The starting design was a 75-residue helical minibinder directed at adenylyl-sulfate kinase from Gammaproteobacteria.

Target sequence: MVIWLVGMSGAGKTTIGRALYASLKAQRPQTVLVDGDEIRALFRHDQRADAYSLAGRRVNAERIQALCGWLDSQGIDVVCCILSMFQDISDDNRQRFSSYREVFVDVPLSTLISRDNKGLYQSALRGEQNNVVGVDIEYLPPQRPDLVLHNRHEPDDIPGYVARIRQLCGYPSPC

Starting binder sequence: SASRALLEALETALRRMERAGLPRVAPEVARLRETFERYEALSPEEQAEFLVELVRVFRRAIRLQRERRRRRRRR

Backbone model:
């Protein structure tokens, strides 16, 4: 099973993904979490000038797809957190993986800009940073998500999001 | 072949993390590197257990590297 958690920077996909991973790991030891920013760091791609360009984002998405496919082929459940704007990769995931669910963590751009915990959007709006999805790169949301989560950034909502994703994937409720 | 290329890239990353000198994960990284050399001789179940542990240790190593970099910048 590969669970593809997608959304813009700051949408909460990593927070939700970590909670989902912890919930699944408790009952399924062969579960892993794959995070797009960690994959960039693992392969030193984050040290390249083009790391976050559209082309660099595609290279990273292809690496993540290949890694998730390999893990899946070994019977490992994968929670993957990725921004992901490449519909052809998402369509290929459905054919390639043994089982696939795409979860869109949907937060309006205005909310992401107002929260801006990392200073990412403000730096981009001031022209101090390039290659920011939603500012100088158009965001392309997934066309066919299996589930949409309208994240309000309320910590008390996280258990409910995890329960909905588990049910979507056919996982039994925690005992 | 795609799995072999990915395997080689992961082995290179693991060797780099060993050289980075992260004391809190150094024993785990060294054990994984030793097991990695025998990966193709492992049973399918042992291969899956190895990959799960490899991903877990990589994630921890990356977090520790980021923490070390933040501490150095604050000083």
């Amino acid at each position: 099973m590969v669970i593809w958690l997608v959304g813009m920077s700051g949408a909460g996909k990593t927070t939700i993904g970590r909670a989902l991973y912890a919930s699944l790991k408790a009952q399924r030891p062969q579960t892993v979490l794959v995070d797009g920013d960690e994959i960039r760091a693992l392969f030193r791609h984050d040290q390249r000038a083009d790391a976050y360009s559209l082309a660099g984002r595609r290279v990273n998405a292809e690496r993540i797809q290949a890694l998730c496919g390999w893990l899946d082929s070994q019977g490992i459940d994968v929670v993957c957190c990725i921004l992901s704007m490449f519909q052809d990769i998402s369509d290929d995931n459905r054919q390639r993986f043994s089982s696939y669910r795409e979860v869109f963590v949907d937060v309006p751009l205005s909310t992401l800009i107002s929260r801006d915990n990392k200073g990412l959007y403000q730096s981009a709006l001031r022209g101090e940073q390039n290659n920011v999805v939603g500012v100088d790169i158009e965001y392309l949301p997934p066309q066919r998500p299996d589930l949409v989560l309208h994240n309000r950034h309320e910590p008390d909502d996280i258990p409910g999001y995890v329960a909905r994703i588990r049910q979507l994937c056919g996982y039994p409720s925690p005992c | 072949s795609a799995s072999r290329a990915l395997l080689e890239a992961l082995e290179t990353a693991l060797r780099r993390m060993e050289r980075a000198g992260l004391p809190r994960v150094a024993p785990e990284v060294a054990r994984l590197r030793e097991t990695f050399e025998r990966y193709e001789a492992l049973s399918p179940e042992e291969q899956a257990e190895f990959l799960v542990e490899l991903v877990r240790v990589f994630r921890r190593a990356i977090r520790l590297q980021r923490e070390r970099r933040r501490r150095r910048r604050r000083r």

All structures and binding outcomes here were computed predictions, and none was measured.

The binder sat with helices 1 and 3 against a largely hydrophobic surface. On helix 1, Leu6, Leu7, Ala9, Leu10 and Ala13 covered the target's Leu42, Phe43, Leu67 and Trp70, and Tyr39 reached that tryptophan from helix 2. On helix 3, Ala48, Leu51, Val52 and Val55 lay over the region around target Val32, Leu71 and Ile76, while binder Phe58 and Ile62 met target Leu42. Binder Arg59 formed a salt bridge with target Glu38, and binder Arg16 and Arg66 made hydrogen bonds to the target's backbone.

## Variant 1: Y39V

Y39V gave a large predicted loss against the starting design. The binder's Tyr39 had rested against target Trp70, and with valine the complex could not be modelled reliably. Valine is probably too short to span that distance, and its branching also suits a helix poorly.

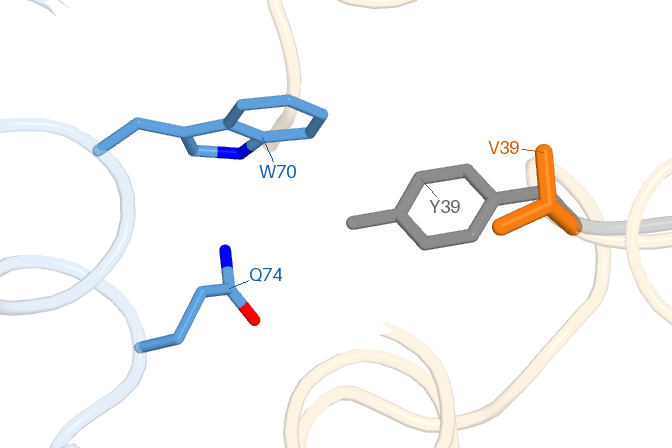
Y39V laid onto the earlier pose near target Trp70 and Gln74, with the old side chain gray, the new one orange and target residues blue. Each close-up shows one of several predicted models, with close polar atoms joined by dashes; a bond that most other predictions lack is treated as absent in the text.

## Variant 2: Q47T

The calculation strongly disfavored Q47T. Gln47, on binder helix 3, had only grazed target Gln74, yet the variant had no dependable placement. So slight a contact did not explain the result, although threonine's lower helix propensity may have contributed.

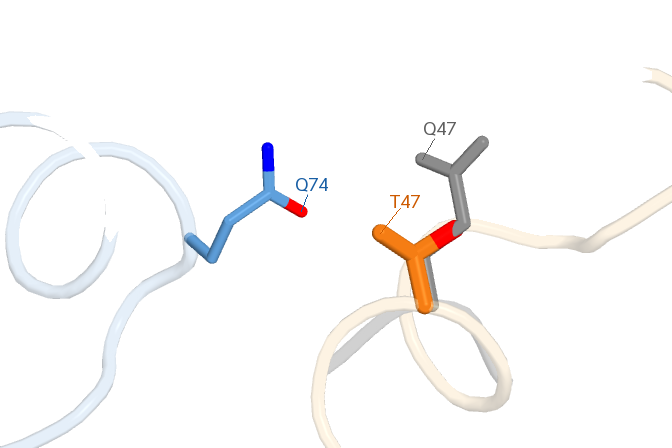
Q47T laid onto the earlier pose beside target Gln74.

## Variant 3: L7R, L10D, R59A, I62T

With L7R, L10D, R59A and I62T, the design was expected to be a much weaker binder, and no convincing complex emerged. Charges replaced the leucines that had covered target Trp70 and Phe43, alanine could not keep the salt bridge to target Glu38, and threonine offered less nonpolar surface to target Ala41 and Leu42. Any of these could have mattered.

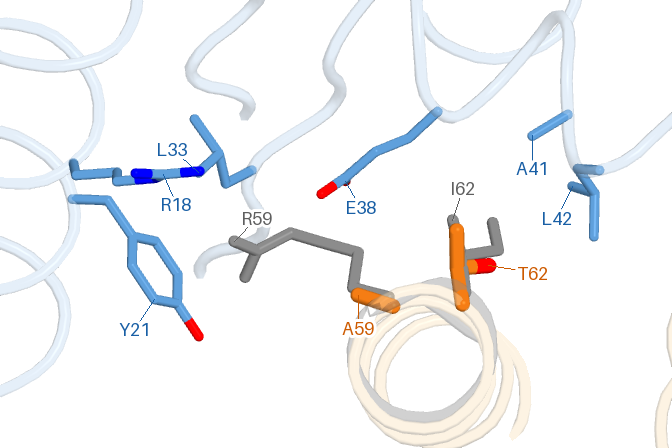
R59A and I62T laid onto the earlier pose near target Leu33, Glu38, Ala41 and Leu42.

## Variant 4: S3D

S3D produced a large predicted gain. In the loop just before binder helix 1, Ser3 had only brushed target Trp70, whereas Asp3 settled against it. The closer contact may have helped, and a negative charge also tends to stabilize the beginning of a helix, which could have steadied this end of the binder. The variant became the best design so far, and S3D was carried forward.

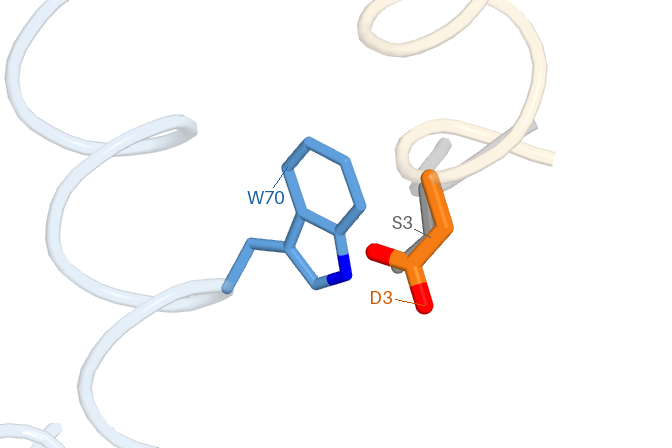
S3D beside target Trp70.

## Variant 5: D3S, E34A, F58Y, R69A

Combining D3S, E34A, F58Y and R69A led to a large predicted loss relative to the S3D design. The binder moved: its Phe58 had touched target Leu42, but Tyr58 lay against target Leu125 and Val135 and hydrogen-bonded to the backbone of Ala124. Binder position 3 lost its contact with target Trp70, while positions 34 and 69 had no persistent contact before or after. Undoing S3D plausibly contributed, though its share could not be separated.

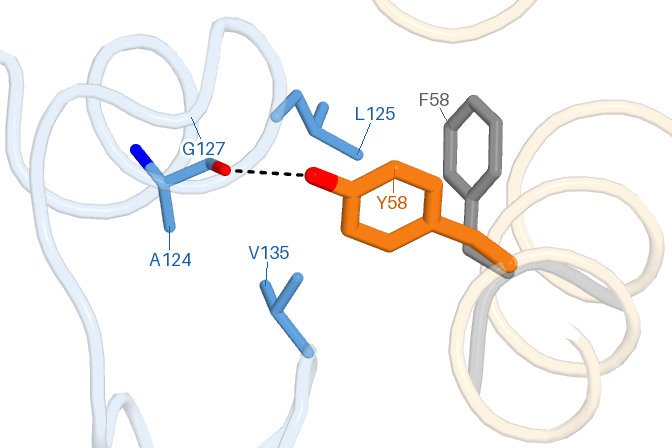
F58Y near target Ala124, Leu125 and Val135, with the old binder laid onto the new pose.

## Variant 6: R59Q

R59Q was expected to make a far weaker binder. Arg59 on binder helix 3 had lain along target Leu33 and paired with Glu38, and the glutamine variant could not be placed with confidence. Removing the charge should have eased any repulsion from nearby target Arg18, so the salt bridge and arginine's long reach appeared to outweigh that cost.

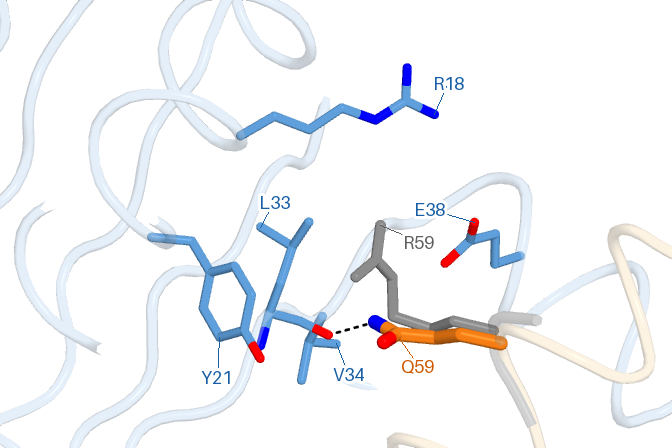
R59Q among target Arg18, Tyr21, Leu33 and Glu38.

## Variant 7: L7R

On its own, L7R was heavily disfavored by the calculation. The binder's Leu7 had pressed against target Trp70, which Arg7 hardly reached. Binder Asp3 also lost its contact with that tryptophan, and binder Leu10 came away from target Phe43. A charged side chain here seemed to loosen the neighboring part of helix 1.

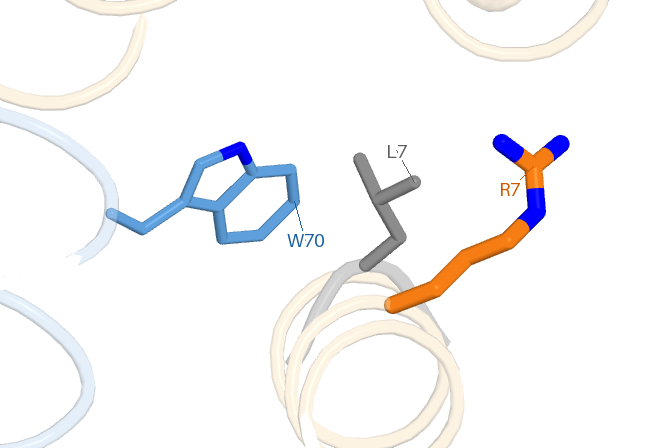
L7R beside target Trp70.

## Variant 8: L6E, L7R, F58S, R66N

A large predicted loss followed L6E, L7R, F58S and R66N, and the binding arrangement became uncertain. The binder's leucines had contacted target Trp70, with Leu6 also reaching target Ala66. Its Phe58 had covered target Leu42, and its Arg66 had bonded to the backbone of target Asp37. Much nonpolar surface was removed, but since L7R was already costly alone, little could be inferred about the other mutations.

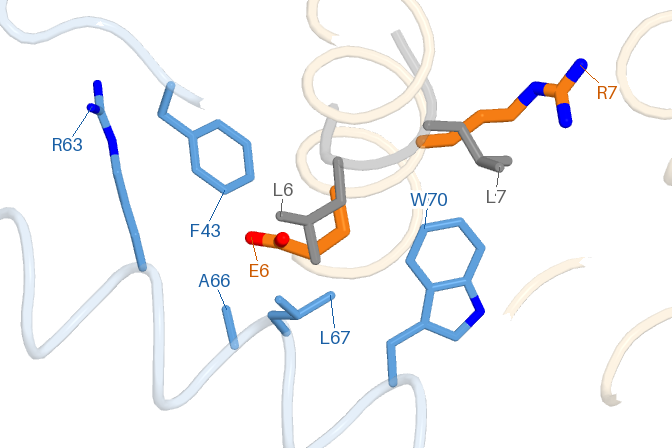
L6E and L7R near target Phe43, Ala66, Leu67 and Trp70.

## Variant 9: V52D

The V52D variant was expected to bind much more weakly. Val52 on binder helix 3 had nestled among target Gln30, Val32 and Ile76. Asp52 instead formed a salt bridge with target Arg63 in a different pose. The original, mostly nonpolar site probably could not accommodate a carboxylate, and the new ion pair did not compensate.

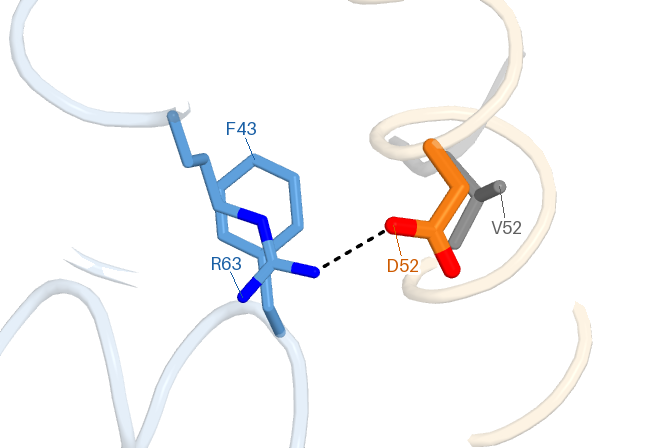
V52D near target Phe43 and Arg63, with the old binder laid onto the new pose.

## Variant 10: D3N, A5R, T12I, V52E

Together, D3N, A5R, T12I and V52E were strongly disfavored by the calculation. The pose changed, taking binder Glu52 against target Phe43 and into a salt bridge with Arg63. Binder Asn3 skimmed target Glu38 and Leu42 instead of meeting Trp70, binder Arg5 lightly touched target Tyr21 and Val32, and binder position 12 still had no lasting contact. The resemblance to V52D suggested trouble with an acid at position 52, without isolating it.

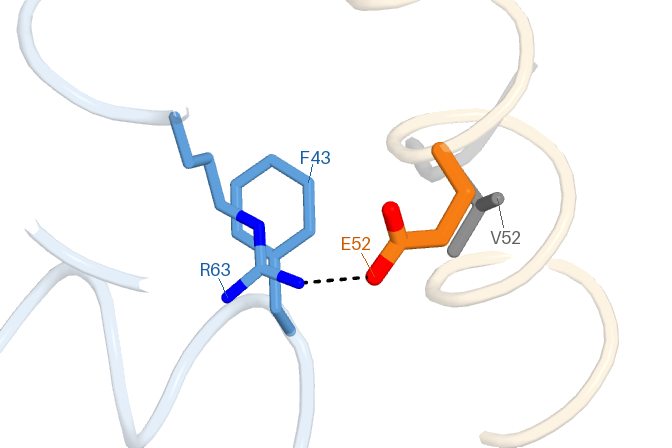
V52E near target Phe43 and Arg63, with the old binder laid onto the new pose.

## Variant 11: A48H

A48H resulted in a large predicted loss. The methyl group of Ala48, on binder helix 3, had sat against target Ile76. His48 hydrogen-bonded to the backbone of target Phe43 in a rearranged complex, suggesting that a larger, polar ring did not fit the original site.

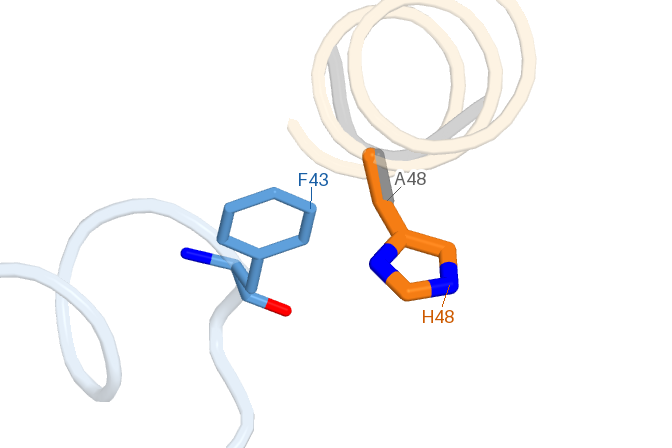
A48H near target Phe43, with the old binder laid onto the new pose.

## Variant 12: A48W

A48W was also expected to give a much weaker binder. Where alanine had fitted against target Ile76, tryptophan left the complex without a well-defined arrangement. Because both a polar ring and a largely hydrophobic one fared badly, limited room was the likeliest explanation at binder position 48.

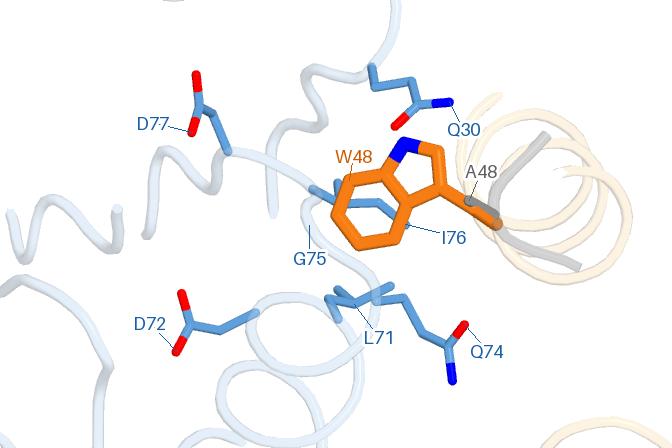
A48W laid onto the earlier pose near target Gln30, Leu71, Gln74 and Ile76.

## Variant 13: R4P, T12I, Q65E, R72G

The calculation favored R4P, T12I, Q65E and R72G over the S3D design. None of the replaced residues had made steady contact with the target. Now Ile12 on binder helix 1 rested against target His45, and Glu65 on helix 3 formed a salt bridge with target Arg44, while binder Pro4 and Gly72 made no lasting contact.

Other contacts shifted too. Binder Ala2 met target Trp70 as binder Asp3 and Leu6 left it, Leu6 reached target Phe43, and binder Ala9 gained a backbone hydrogen bond to target His45. Added nonpolar contact and a complementary charge were plausible reasons for the gain, but no single mutation could be credited. All four were carried forward with S3D in the best design so far.

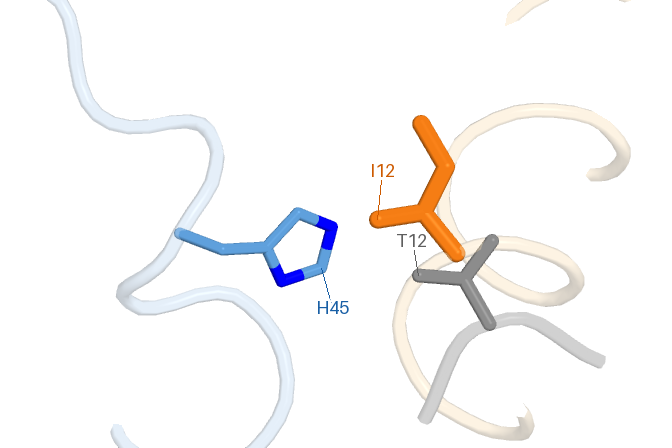
T12I beside target His45.

## Variant 14: I12Y

Against that design, I12Y showed a large predicted loss. Binder Tyr12 leaned on target Phe43, whereas isoleucine had met His45. Binder Leu6 shifted from target Phe43 and Leu67 to Trp70, and binder Ala9 lost its hydrogen bond to target His45, although binder Arg16 gained one to the backbone of target Ala41. The bulky ring may have displaced helix 1 from a better fit.

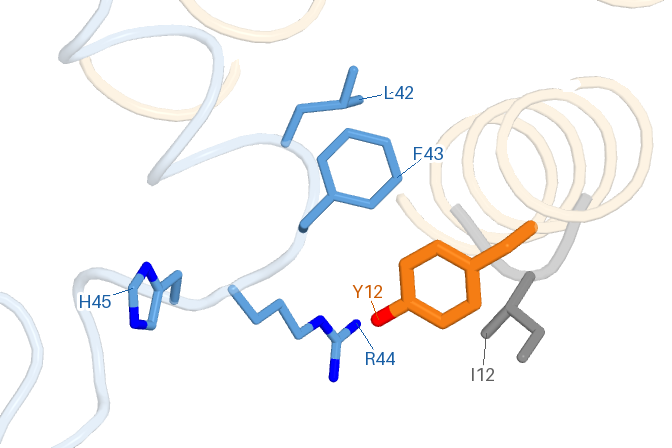
I12Y near target Leu42, Phe43, Arg44 and His45.

## Variant 15: L7F, L10V, L51I, E65H

The variant carrying L7F, L10V, L51I and E65H was expected to be a far weaker binder and yielded no trustworthy pose. All the replaced leucines had touched target Trp70. Binder Leu10 had also met target Phe43, and binder Leu51 had met target Leu71, Gln74 and Ile76. Their replacements stayed hydrophobic, so shape may have mattered, but losing the glutamate that paired with target Arg44 was another possible cause.

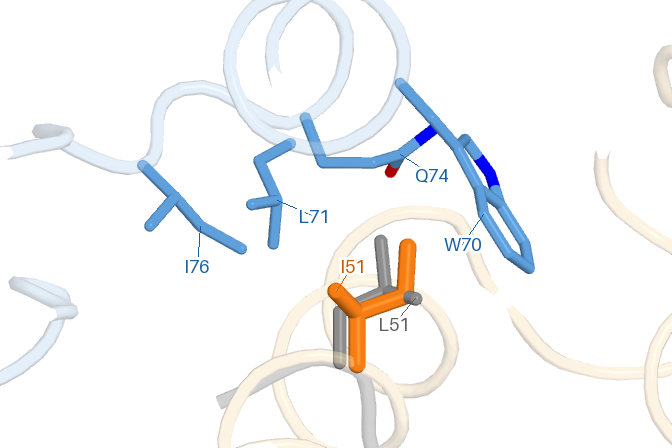
L51I laid onto the earlier pose among target Trp70, Leu71, Gln74 and Ile76.

## Variant 16: A9K, R59N, R66K, R69M

A9K, R59N, R66K and R69M brought a large predicted loss, with no reliable placement. Lysine added bulk and charge where binder Ala9 had fitted against target Phe43 and His45. R59N removed the salt bridge to target Glu38, as the disfavored R59Q had. Binder Arg66 had by then only grazed the target, and binder Arg69 had sat near the like charge of target Arg44. Any relief of that repulsion was evidently insufficient.

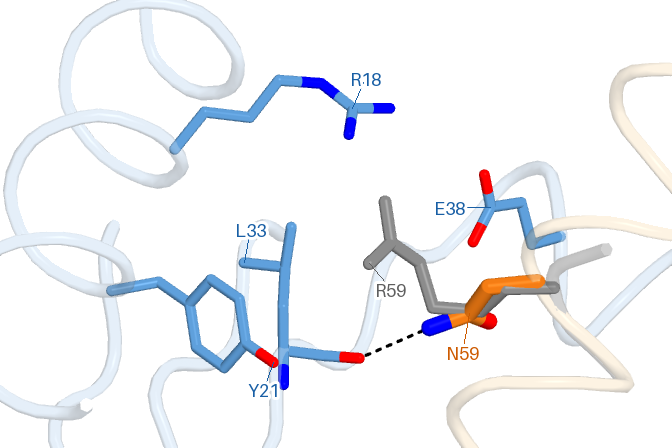
R59N among target Arg18, Tyr21, Leu33 and Glu38.

## Variant 17: F58Y

F58Y alone was sharply disfavored by the calculation. Phe58 on binder helix 3 had covered target Leu42, but in an altered pose Tyr58 met target Leu125 and Val135 and bonded to the backbone of Leu125. Tyrosine had reached the same region in variant 5, suggesting that its hydroxyl was poorly tolerated in the original nonpolar setting.

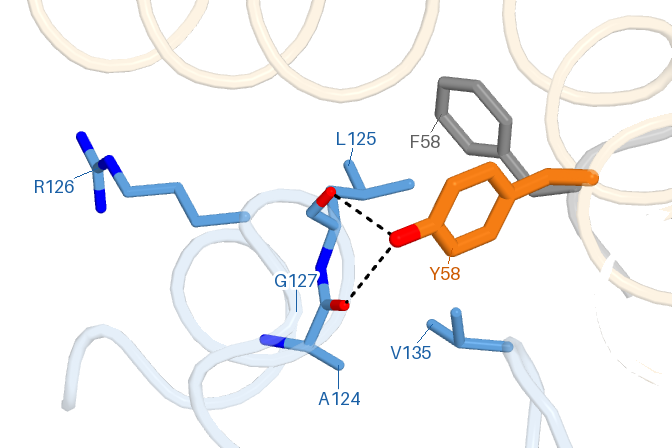
F58Y near target Leu125 and Val135, with the old binder laid onto the new pose.

## Variant 18: M17F, V55R, F58L, R69Q

For M17F, V55R, F58L and R69Q, the predicted loss was large and the binder's position was unresolved. Binder Met17 and Phe58 had both contacted target Leu42, and binder Val55 had lain against target Val32 and Leu71. Arginine in that hydrophobic patch was a plausible cause, as was reshaping the contact with Leu42. R69Q removed a like charge near target Arg44, but its own effect remained unknown.

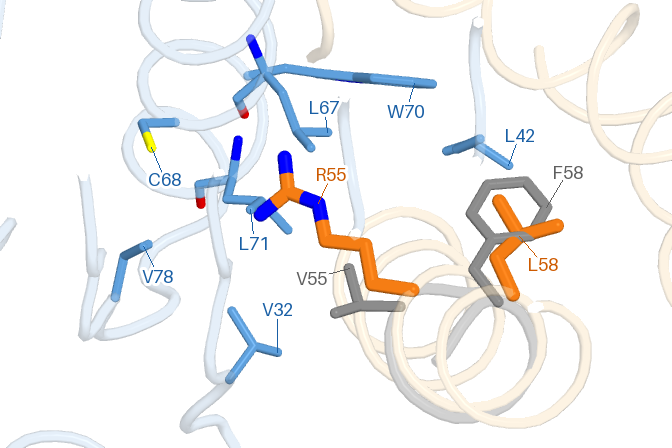
V55R and F58L laid onto the earlier pose near target Val32, Leu42, Leu67 and Leu71.

## The best design and what the target wants

Variant 13 was the best design overall. It carried S3D, R4P, T12I, Q65E and R72G, had a confidently modelled interface, and was expected to be a much stronger binder than the start.

Final binder sequence: SADPALLEALEIALRRMERAGLPRVAPEVARLRETFERYEALSPEEQAEFLVELVRVFRRAIRLERERRRRGRRR

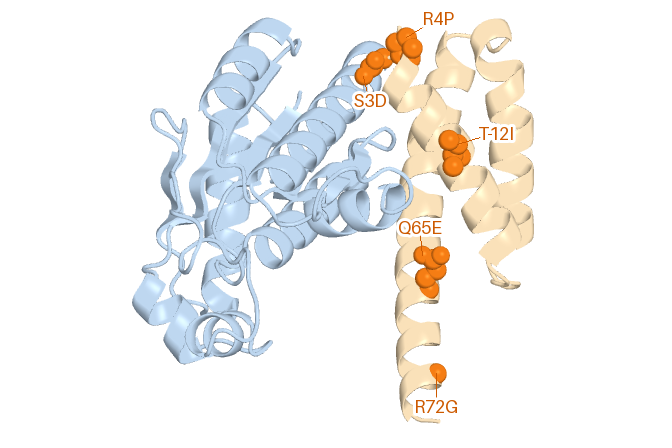
The whole final complex, with the target pale blue, the binder pale orange and side chains that differ from the start as orange spheres.

The predictions favored a closely fitted hydrophobic face. Binder Leu6, Leu7, Ala9, Leu10 and Tyr39 covered the region around target Phe43 and Trp70, with single mutations supporting leucine at 7 and a long aromatic side chain at 39. The patch around target Val32, Leu71 and Ile76 suited a small binder residue at 48 and aliphatic ones at 51, 52 and 55. Target Leu42 was best served by phenylalanine at binder position 58. Evidence for positions 6, 9, 10, 51 and 55 came only from contacts and combined mutations.

Around that face, the predictions favored aspartate at binder position 3 and arginine at 59, opposite target Glu38. Isoleucine at 12 beside target His45 and glutamate at 65 opposite target Arg44 were favored as part of a group. The changes to avoid were charges within the hydrophobic face, bulky rings at 48, tyrosine at 12 or 58, valine at 39, threonine at 47 and removal of the positive charge at 59. New salt bridges or hydrogen bonds never made up for leaving the original pose.